Antibody Fv replacements against a BRCT domain-containing protein

The binder covers a helical face of a BRCT domain-containing protein from Euteleostomi, together with the neighboring strands and loops. All structures and binding outcomes reported here are computational predictions, and none comes from an assay.

Target sequence: MMFLSLTSQPPCEKLGELVQLCGGKVSKTLRQAKICIGKYKGKKQPEIQYLSEKWILDSITQHTICPFENYIFQQ

Starting Fv: VH: QVQLVQSGAEVKKPGASVKVSCKASGYLFTFYDIGWFRQAPGQGLEWIGDIDILDGKPNYNEIFKGKATMTADTSTNTAYMELSSLRSEDTAVYYCSRRYPGLGSTYWGQGTLVTVSS VL: DIQMTQRPDSLSASVGDRVTMSCKSSQSLYSDEQGLDLVTWYQQKPGQPPKLLIYWASKRWSGVPDRFSGSGSGTDFTFTISSLQPEDIATYYCQNTLSDKPTFGQGTKVEIK

A model of the two together, with the target as the first chain:
Amino acid sequence: MMFLSLTSQPPCEKLGELVQLCGGKVSKTLRQAKICIGKYKGKKQPEIQYLSEKWILDSITQHTICPFENYIFQQ
Amino acid sequence: QVQLVQSGAEVKKPGASVKVSCKASGYLFTFYDIGWFRQAPGQGLEWIGDIDILDGKPNYNEIFKGKATMTADTSTNTAYMELSSLRSEDTAVYYCSRRYPGLGSTYWGQGTLVTVSS
Amino acid sequence: DIQMTQRPDSLSASVGDRVTMSCKSSQSLYSDEQGLDLVTWYQQKPGQPPKLLIYWASKRWSGVPDRFSGSGSGTDFTFTISSLQPEDIATYYCQNTLSDKPTFGQGTKVEIK
Repeated sequence: MMFLSLTSQPPCEKLGELVQLCGGKVSKTLRQAKICIGKYKGKKQPEIQYLSEKWILDSITQHTICPFENYIFQQ
Repeated sequence: QVQLVQSGAEVKKPGASVKVSCKASGYLFTFYDIGWFRQAPGQGLEWIGDIDILDGKPNYNEIFKGKATMTADTSTNTAYMELSSLRSEDTAVYYCSRRYPGLGSTYWGQGTLVTVSS
Repeated sequence: DIQMTQRPDSLSASVGDRVTMSCKSSQSLYSDEQGLDLVTWYQQKPGQPPKLLIYWASKRWSGVPDRFSGSGSGTDFTFTISSLQPEDIATYYCQNTLSDKPTFGQGTKVEIK
């Protein structure tokens, strides 16, 4: 279950449709998510993985769940 | 091309029920919410509720709890809103819309006039 | 719950005029998490459903002409038509998109003189 930043690139609604078509789950709230995709300005939660949009795009392109290490979102 | 096509106008007597349909096309129906709104003649927009299409969970405006019932059929890409115990003040145009959190109502149906008269 | 108050209730202007209207919310619509003010503006032409024009206070929806713009932050928001056209006769609504109870302003009706 992942939460998409409203300012994601590509646009959040398009990215979210893509995730769902590929069998992923998009959460309406960060509280219910384990993964946050894209820019996030709030206080980061230790139990949530903060990743770039590229993680989704590469995982889809490669037909696999990519490891998180190369996609950790840097502010 | 995103479209929301609503069922036709209805004329009802007080105490009856009406069920308005909203058929979606051109997008992934289960990803977005469907919101329901009404607009009485010459009045502003009033929110009835939203339904999460993926899990079927409605979120009603408190005013409409017990009055409105929202459902969806993912096999036909159609959302429904039923109003019970109609009164003359329920005369309005009823709209469905495609909603996304933080964006609002991204597309709207054409509206369904429900007239309640003796 | 969050109330949305629009001003003026109506206005009349000539083609080519700059038209401005305001929307005030009873609580801040700024999302700390997103860094955005979550306000949406709709246009409703007579006899038609509303159309989304502006979201996040200032971002234009796809296909919306450049003459439509939004600004503001916190509780005070402004919607502007830079050069009024005849097809812009409509009622304009602001909406709270921060909470899961989307409240509308009462609308601002725009007419041509």

Numbering is sequential along each chain and follows no antibody scheme. Binder residues are marked VH or VL, and unmarked residues belong to the target. At the start, VH lies across the helix bearing E13, E17 and Q20 and forms salt bridges with K28, while VL meets the loops at L6, T7, Y40 and K41. Each mutant is made from, and compared with, the best design so far, called the parent.

1. The replacement is Y to N at VH position 32, where tyrosine rests against E13 and E17 and hydrogen bonds to E17. Binding is evaluated for this replacement, which is predicted to hurt it. The mutant cannot be placed confidently on the target. Asparagine is polar but probably too short to reproduce the reach and packing of tyrosine.

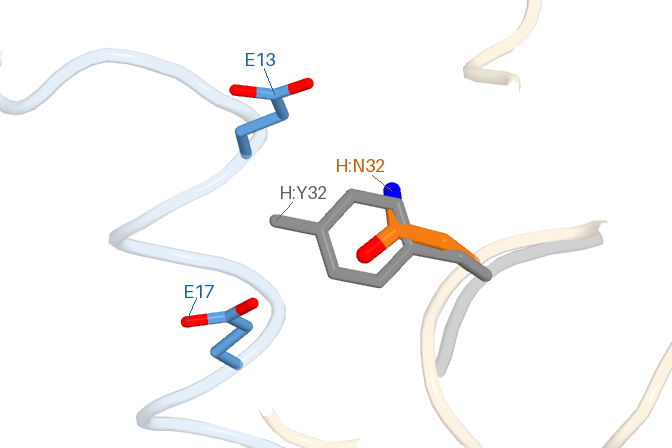
Y to N at VH position 32 is shown with the old side chain in gray, the new one in orange, and target E13 and E17 in blue. Dashes in these pictures mark polar contacts in a single prediction; only those that persist from model to model count as bonds in the text.

2. This mutant combines L to W at VH position 28 with D to L at VH position 52. The leucine contacts E17, Q20 and L21, its backbone hydrogen bonding to E17, and the aspartate forms a salt bridge with K28. According to the prediction, the mutant binds far worse than the parent. No reliable arrangement emerges. Crowding by tryptophan, loss of the charge pair, or both may be responsible.

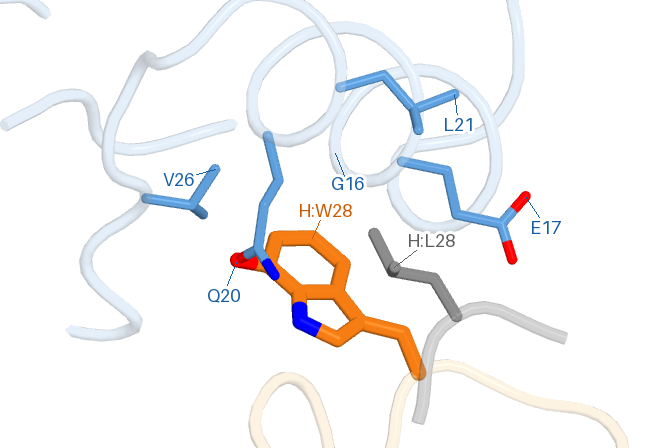
L to W at VH position 28 is shown with target E17, Q20 and L21.

3. The replacement is Y to R at VH position 27, where tyrosine only grazes E17. Our calculations indicate that it disfavors complex formation. The binding geometry is uncertain, and so marginal a contact explains little. The tyrosine may instead help shape the first VH loop.

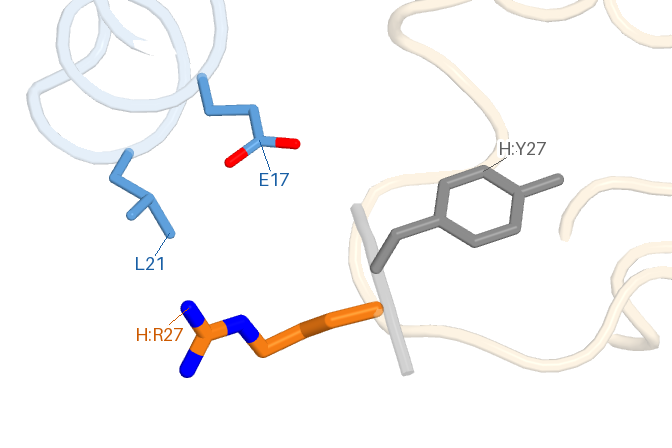
Y to R at VH position 27 is shown with target E17 and L21.

4. The replacements are T to Y at VH position 30, F to R at VH position 31, and Q to W at VL position 34. The threonine hydrogen bonds to Q20, the phenylalanine covers E13, G16, E17, Q20 and V26, and the glutamine contacts L6 and hydrogen bonds to its backbone. The resulting mutant is predicted to be a far looser binder than the parent. Its placement is unresolved. Any of these disruptions could contribute, and their effects cannot be separated.

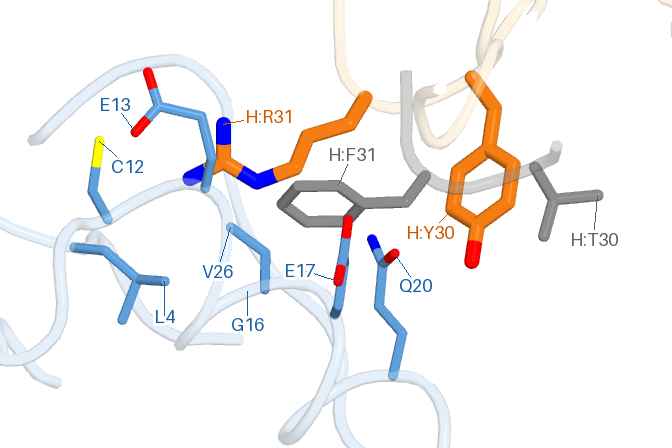
T to Y at VH position 30 and F to R at VH position 31 are shown with target E13, G16, E17, Q20 and V26.

5. Y to F at VH position 32 removes the hydroxyl from the residue that contacts E13 and hydrogen bonds to E17. The model suggests that this leaves affinity lower than before. No dependable complex is obtained. The ring alone appears insufficient beside these glutamates, which points to a role for the hydroxyl as a hydrogen bond donor.

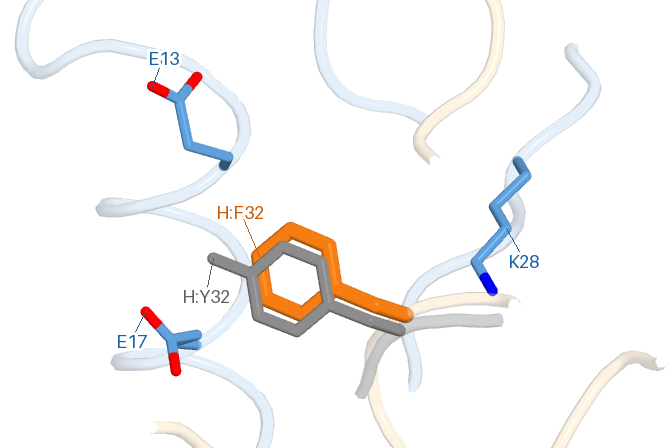
Y to F at VH position 32 is shown with target E13, E17 and K28.

6. This mutant pairs Q to F at VL position 34 with W to N at VL position 56. The glutamine contacts L6 and bonds to its backbone, while the tryptophan lies against L6 and T7. Next to the parent, the mutant is predicted to bind about equally well, and it is not kept. VL F34 contacts F3 and L6, VL N56 merely brushes L6, and VL L38 loses L6. VL E33 shifts from Y40 and K41 to T29 and L30, hydrogen bonding to the L30 backbone. The new contacts may offset those lost.

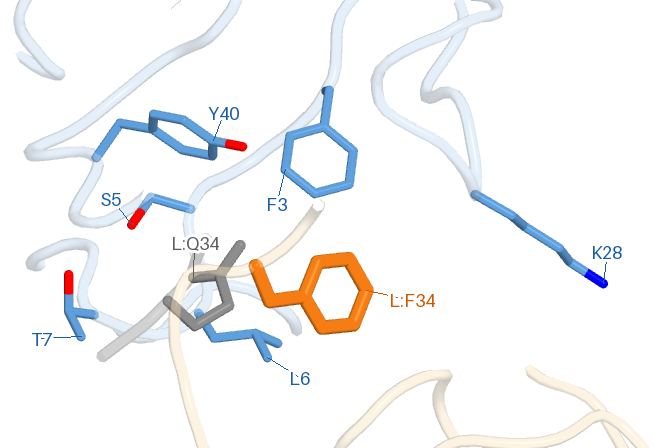
Q to F at VL position 34 is shown with target F3, S5, L6 and T7.

7. The replacement is F to Y at VH position 31, whose ring sits over E13, G16, E17, Q20 and V26. When binding is evaluated, the added hydroxyl is predicted to hurt it. The new contacts cannot be assigned with confidence. G16, lacking a side chain, probably lets the ring approach closely, leaving little room for a polar extension.

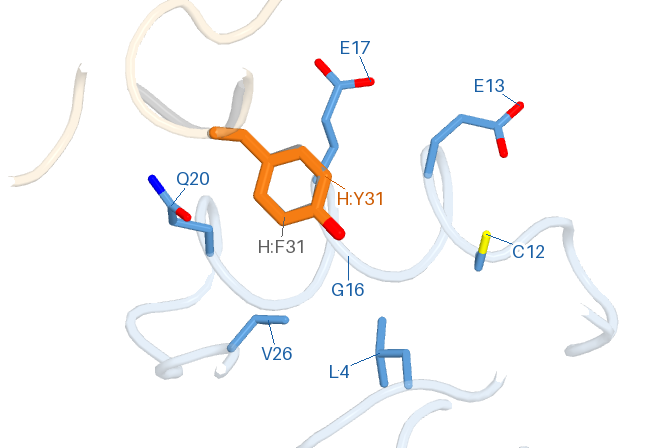
F to Y at VH position 31 is shown with target E13, G16, E17, Q20 and V26.

8. The replacement is D to W at VL position 32, which lies at the fringe of K41 and G42. According to the prediction, the mutant binds about as well as the parent, which is retained. Tryptophan makes the same glancing contact, so its bulk probably adds little buried surface.

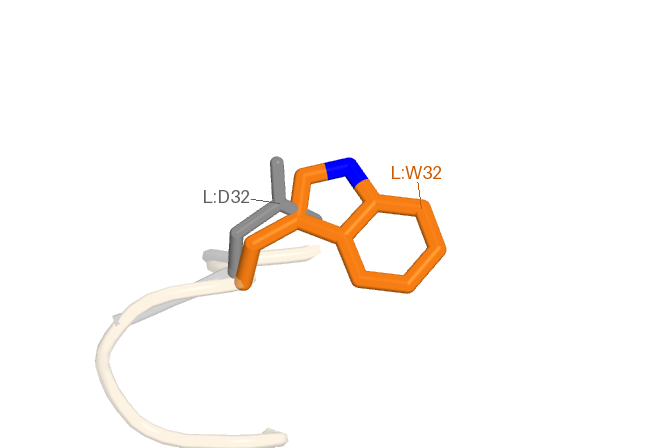
D to W at VL position 32 is shown, with no target residue close enough to be drawn.

9. The replacements are L to Y at VH position 54, P to Y at VH position 101, and D to E at VL position 32. The old contacts are all faint: leucine with Q20, proline with L6, and aspartate with K41 and G42. Our calculations indicate that the combination favors complex formation, and it becomes the parent. VH Y54 now rests against Q20 and K25, and VH Y101 against L6, while VL E32 remains peripheral. The larger rings plausibly fill gaps at the interface, although no single replacement can be credited.

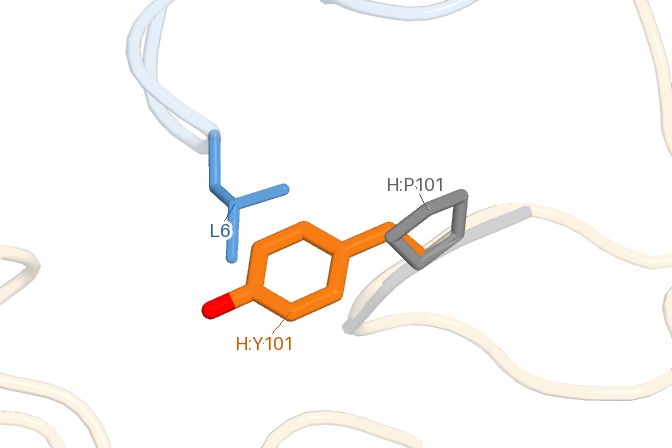
P to Y at VH position 101 is shown with target L6.

10. Under evaluation are Q to N at VL position 34 and W to Q at VL position 61. The glutamine contacts L6 and bonds to its backbone, and the tryptophan skims E13. The resulting mutant is predicted to be a far tighter binder than the parent and takes its place. VL N34 keeps the L6 interactions, and VL Q61 makes no persistent target contact. Elsewhere, VH R98 gains a salt bridge with E13, VH L103 settles against E13, and VL E32 forms a backbone-to-backbone hydrogen bond with G42. The VH L28 backbone bond to E17 and the packing of VH Y101 against L6 are lost. Removing the bulky tryptophan may let the third VH loop engage E13, though this mutant alone does not separate the replacements.

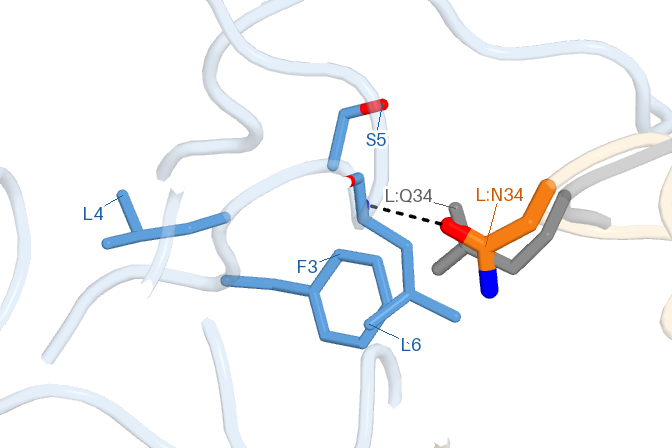
Q to N at VL position 34 is shown with target F3, L4, S5 and L6.

11. N to Q at VL position 34 restores the starting residue where asparagine contacts L6 and bonds to its backbone. The model suggests that this leaves affinity higher than before, and the mutant becomes the parent. Glutamine makes the same interactions and VL E33 loses a contact with F3, so the contacts do not explain the gain. The design now differs from mutant 9 only by W to Q at VL position 61, which isolates that replacement as the source of the large predicted improvement.

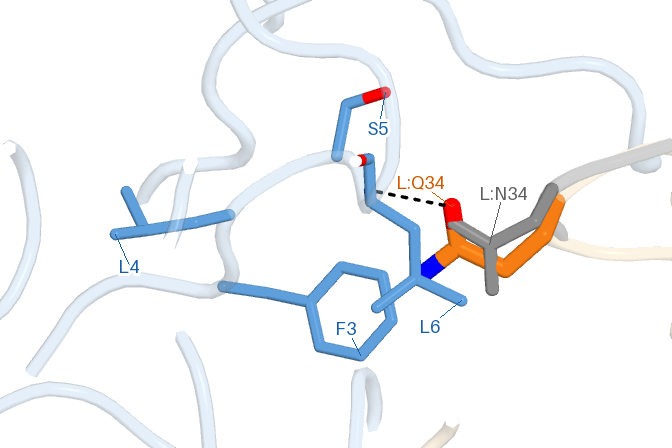
N to Q at VL position 34 is shown with target F3, L4, S5 and L6.

12. The replacements, all in VH, are Y to R at position 32, Y to S at position 54, and L to F at position 103. In the parent, VH Y32 engages E13 and E17, VH Y54 contacts Q20 and K25, and VH L103 contacts L6 and E13. Next to the parent, the mutant is predicted to bind far worse. No trustworthy binding geometry is found. Any attraction between arginine and the glutamates seems outweighed by disturbed packing at one or more of these sites.

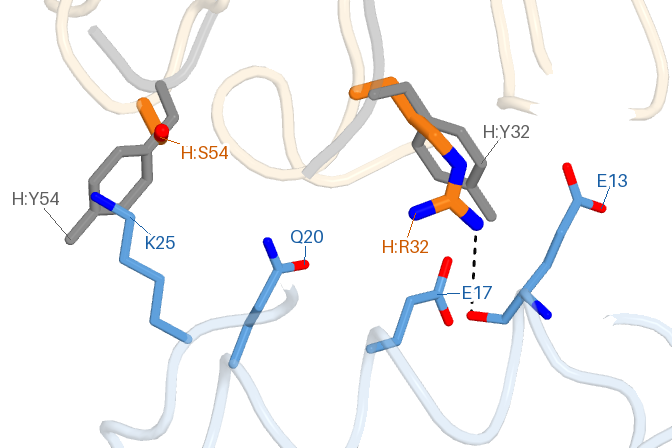
Y to R at VH position 32 and Y to S at VH position 54 are shown with target E13, E17, Q20 and K25.

13. The replacement is Y to H at VH position 32, where tyrosine lies against E13 and E17 and bonds to the latter. Binding is evaluated for histidine, which is predicted to hurt it. VH H32 contacts and hydrogen bonds to both glutamates, while VH Y100 and VH Y101 gain contact with L6 and VH L103 loses it. These contacts do not readily explain the decline. The larger ring and longer reach of tyrosine may simply fit better.

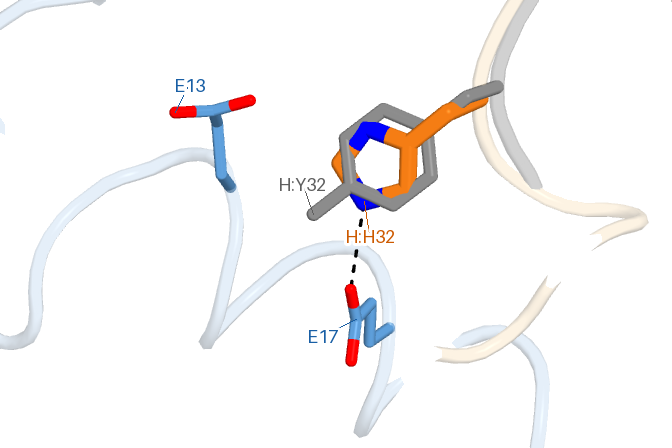
Y to H at VH position 32 is shown with target E13 and E17.

14. The replacement is Y to D at VH position 101, which in this parent only brushes L6 and K28. According to the prediction, the mutant binds far worse than the parent. Aspartate makes equally faint contacts, leaving the loss unexplained. One possibility is that another negative charge is poorly tolerated near K28, which VH D33 and VH D52 already engage.

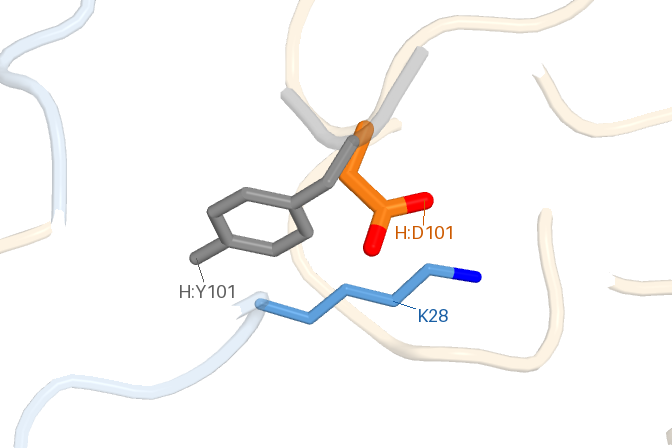
Y to D at VH position 101 is shown with target K28.

15. This mutant carries, in VH, Y to L at position 32, Y to R at position 54, and Y to L at position 101. These tyrosines respectively engage E13 and E17, lie against Q20 and K25, and graze L6 and K28. Our calculations indicate that the combination strongly disfavors complex formation. VH L32 retains only a faint contact with E13, VH L101 stays peripheral, and VH T30 loses its bond to Q20. VH R54 hydrogen bonds to Q20 and the V26 backbone, and the VH L28 backbone regains its bond to E17. The new bonds apparently fail to compensate for the lost interactions, including the aromatic packing.

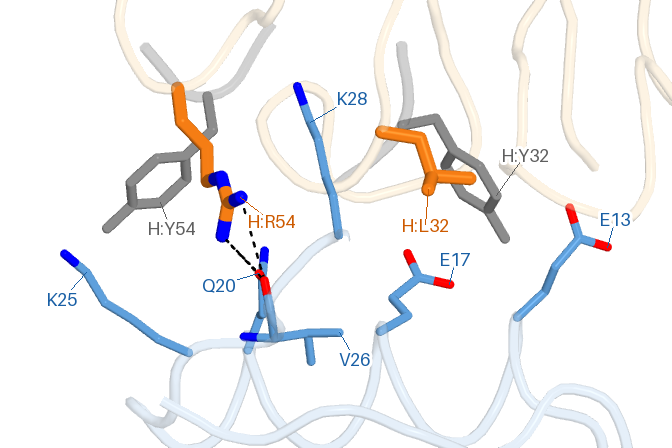
Y to L at VH position 32 and Y to R at VH position 54 are shown with target E13, E17, Q20, K25 and V26.

16. Under evaluation are E to D at VL position 32 and Q to E at VL position 34. The old glutamate bonds to G42 backbone to backbone, and the glutamine contacts L6 and bonds to its backbone. The resulting mutant is predicted to be a far looser binder than the parent. Those interactions persist, and VL E34 adds packing and a hydrogen bond with S5, so the contacts do not account for the result. Partly burying a carboxylate beside L6 could be costly, but neither replacement is isolated.

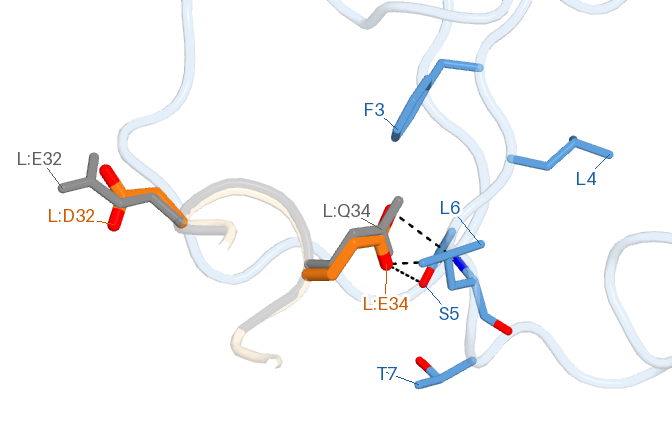
E to D at VL position 32 and Q to E at VL position 34 are shown with target F3, S5, L6 and T7.

17. The replacements are E to R at VL position 33 and L to G at VL position 36. The glutamate lies against Y40 and bonds to K41 backbone to backbone, and the leucine contacts L6. The model suggests that the pair leaves affinity far lower than before. The complex cannot be modelled reliably. Reversing the charge near K41 may cause repulsion, while glycine removes a hydrophobic side chain and may loosen the loop.

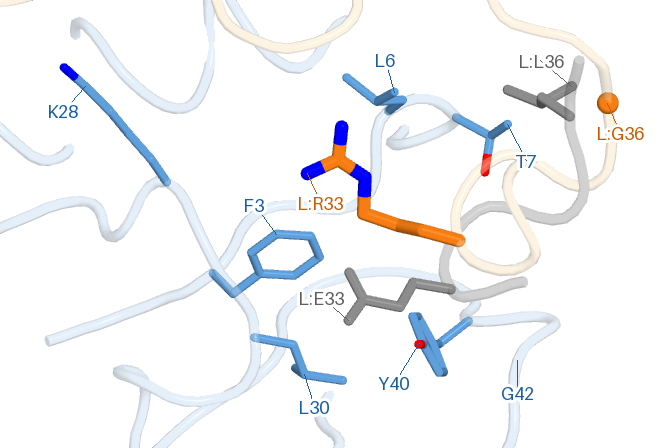
E to R at VL position 33 and L to G at VL position 36 are shown with target L6, T7, Y40 and G42.

The best design overall is mutant 11, which has a confidently modelled interface and is predicted to bind far better than the starting Fv. It carries L to Y at VH position 54, P to Y at VH position 101, D to E at VL position 32, and W to Q at VL position 61.

Final Fv: VH: QVQLVQSGAEVKKPGASVKVSCKASGYLFTFYDIGWFRQAPGQGLEWIGDIDIYDGKPNYNEIFKGKATMTADTSTNTAYMELSSLRSEDTAVYYCSRRYYGLGSTYWGQGTLVTVSS VL: DIQMTQRPDSLSASVGDRVTMSCKSSQSLYSEEQGLDLVTWYQQKPGQPPKLLIYWASKRQSGVPDRFSGSGSGTDFTFTISSLQPEDIATYYCQNTLSDKPTFGQGTKVEIK

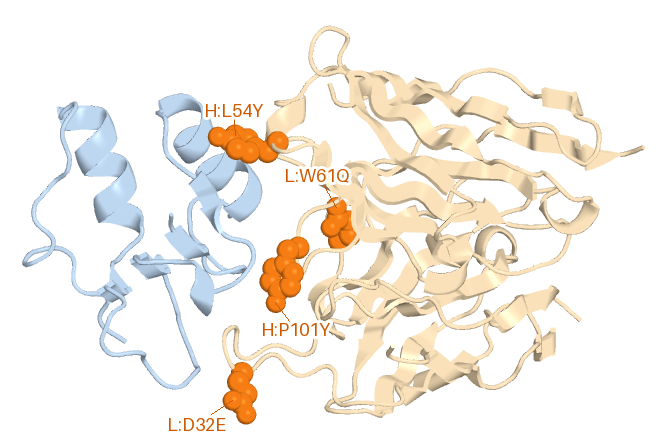
The whole final complex is shown with the target in pale blue, the binder in pale orange, and the side chains that differ from the start as orange spheres.

On the target helix, the predictions favor specific aromatic residues: phenylalanine at VH 31 over G16, and tyrosine at VH 32 to combine packing with a hydrogen bond to E17. VH L28, VH T30, VH Y54 and VH Y100 extend this surface, although their individual contributions are not isolated. The favored design also matches the target's charges, with VH D33 and VH D52 facing K28, and VH R98 facing E13.

Around L6, the predictions favor a design with hydrophobic cover from VH L103, VL L36, VL L38 and VL W56, and with glutamine in preference to asparagine at VL 34. VL E32 and VL E33 hold the G42 and K41 backbone. Glutamine is strongly preferred to tryptophan at VL 61, and tyrosine is preferred to arginine at VH 27 and to aspartate at VH 101, so residues with little direct contact still matter. The predictions argue against altering the rings at VH 31 and VH 32, adding negative charge near L6, and trading aromatic packing for extra hydrogen bonds.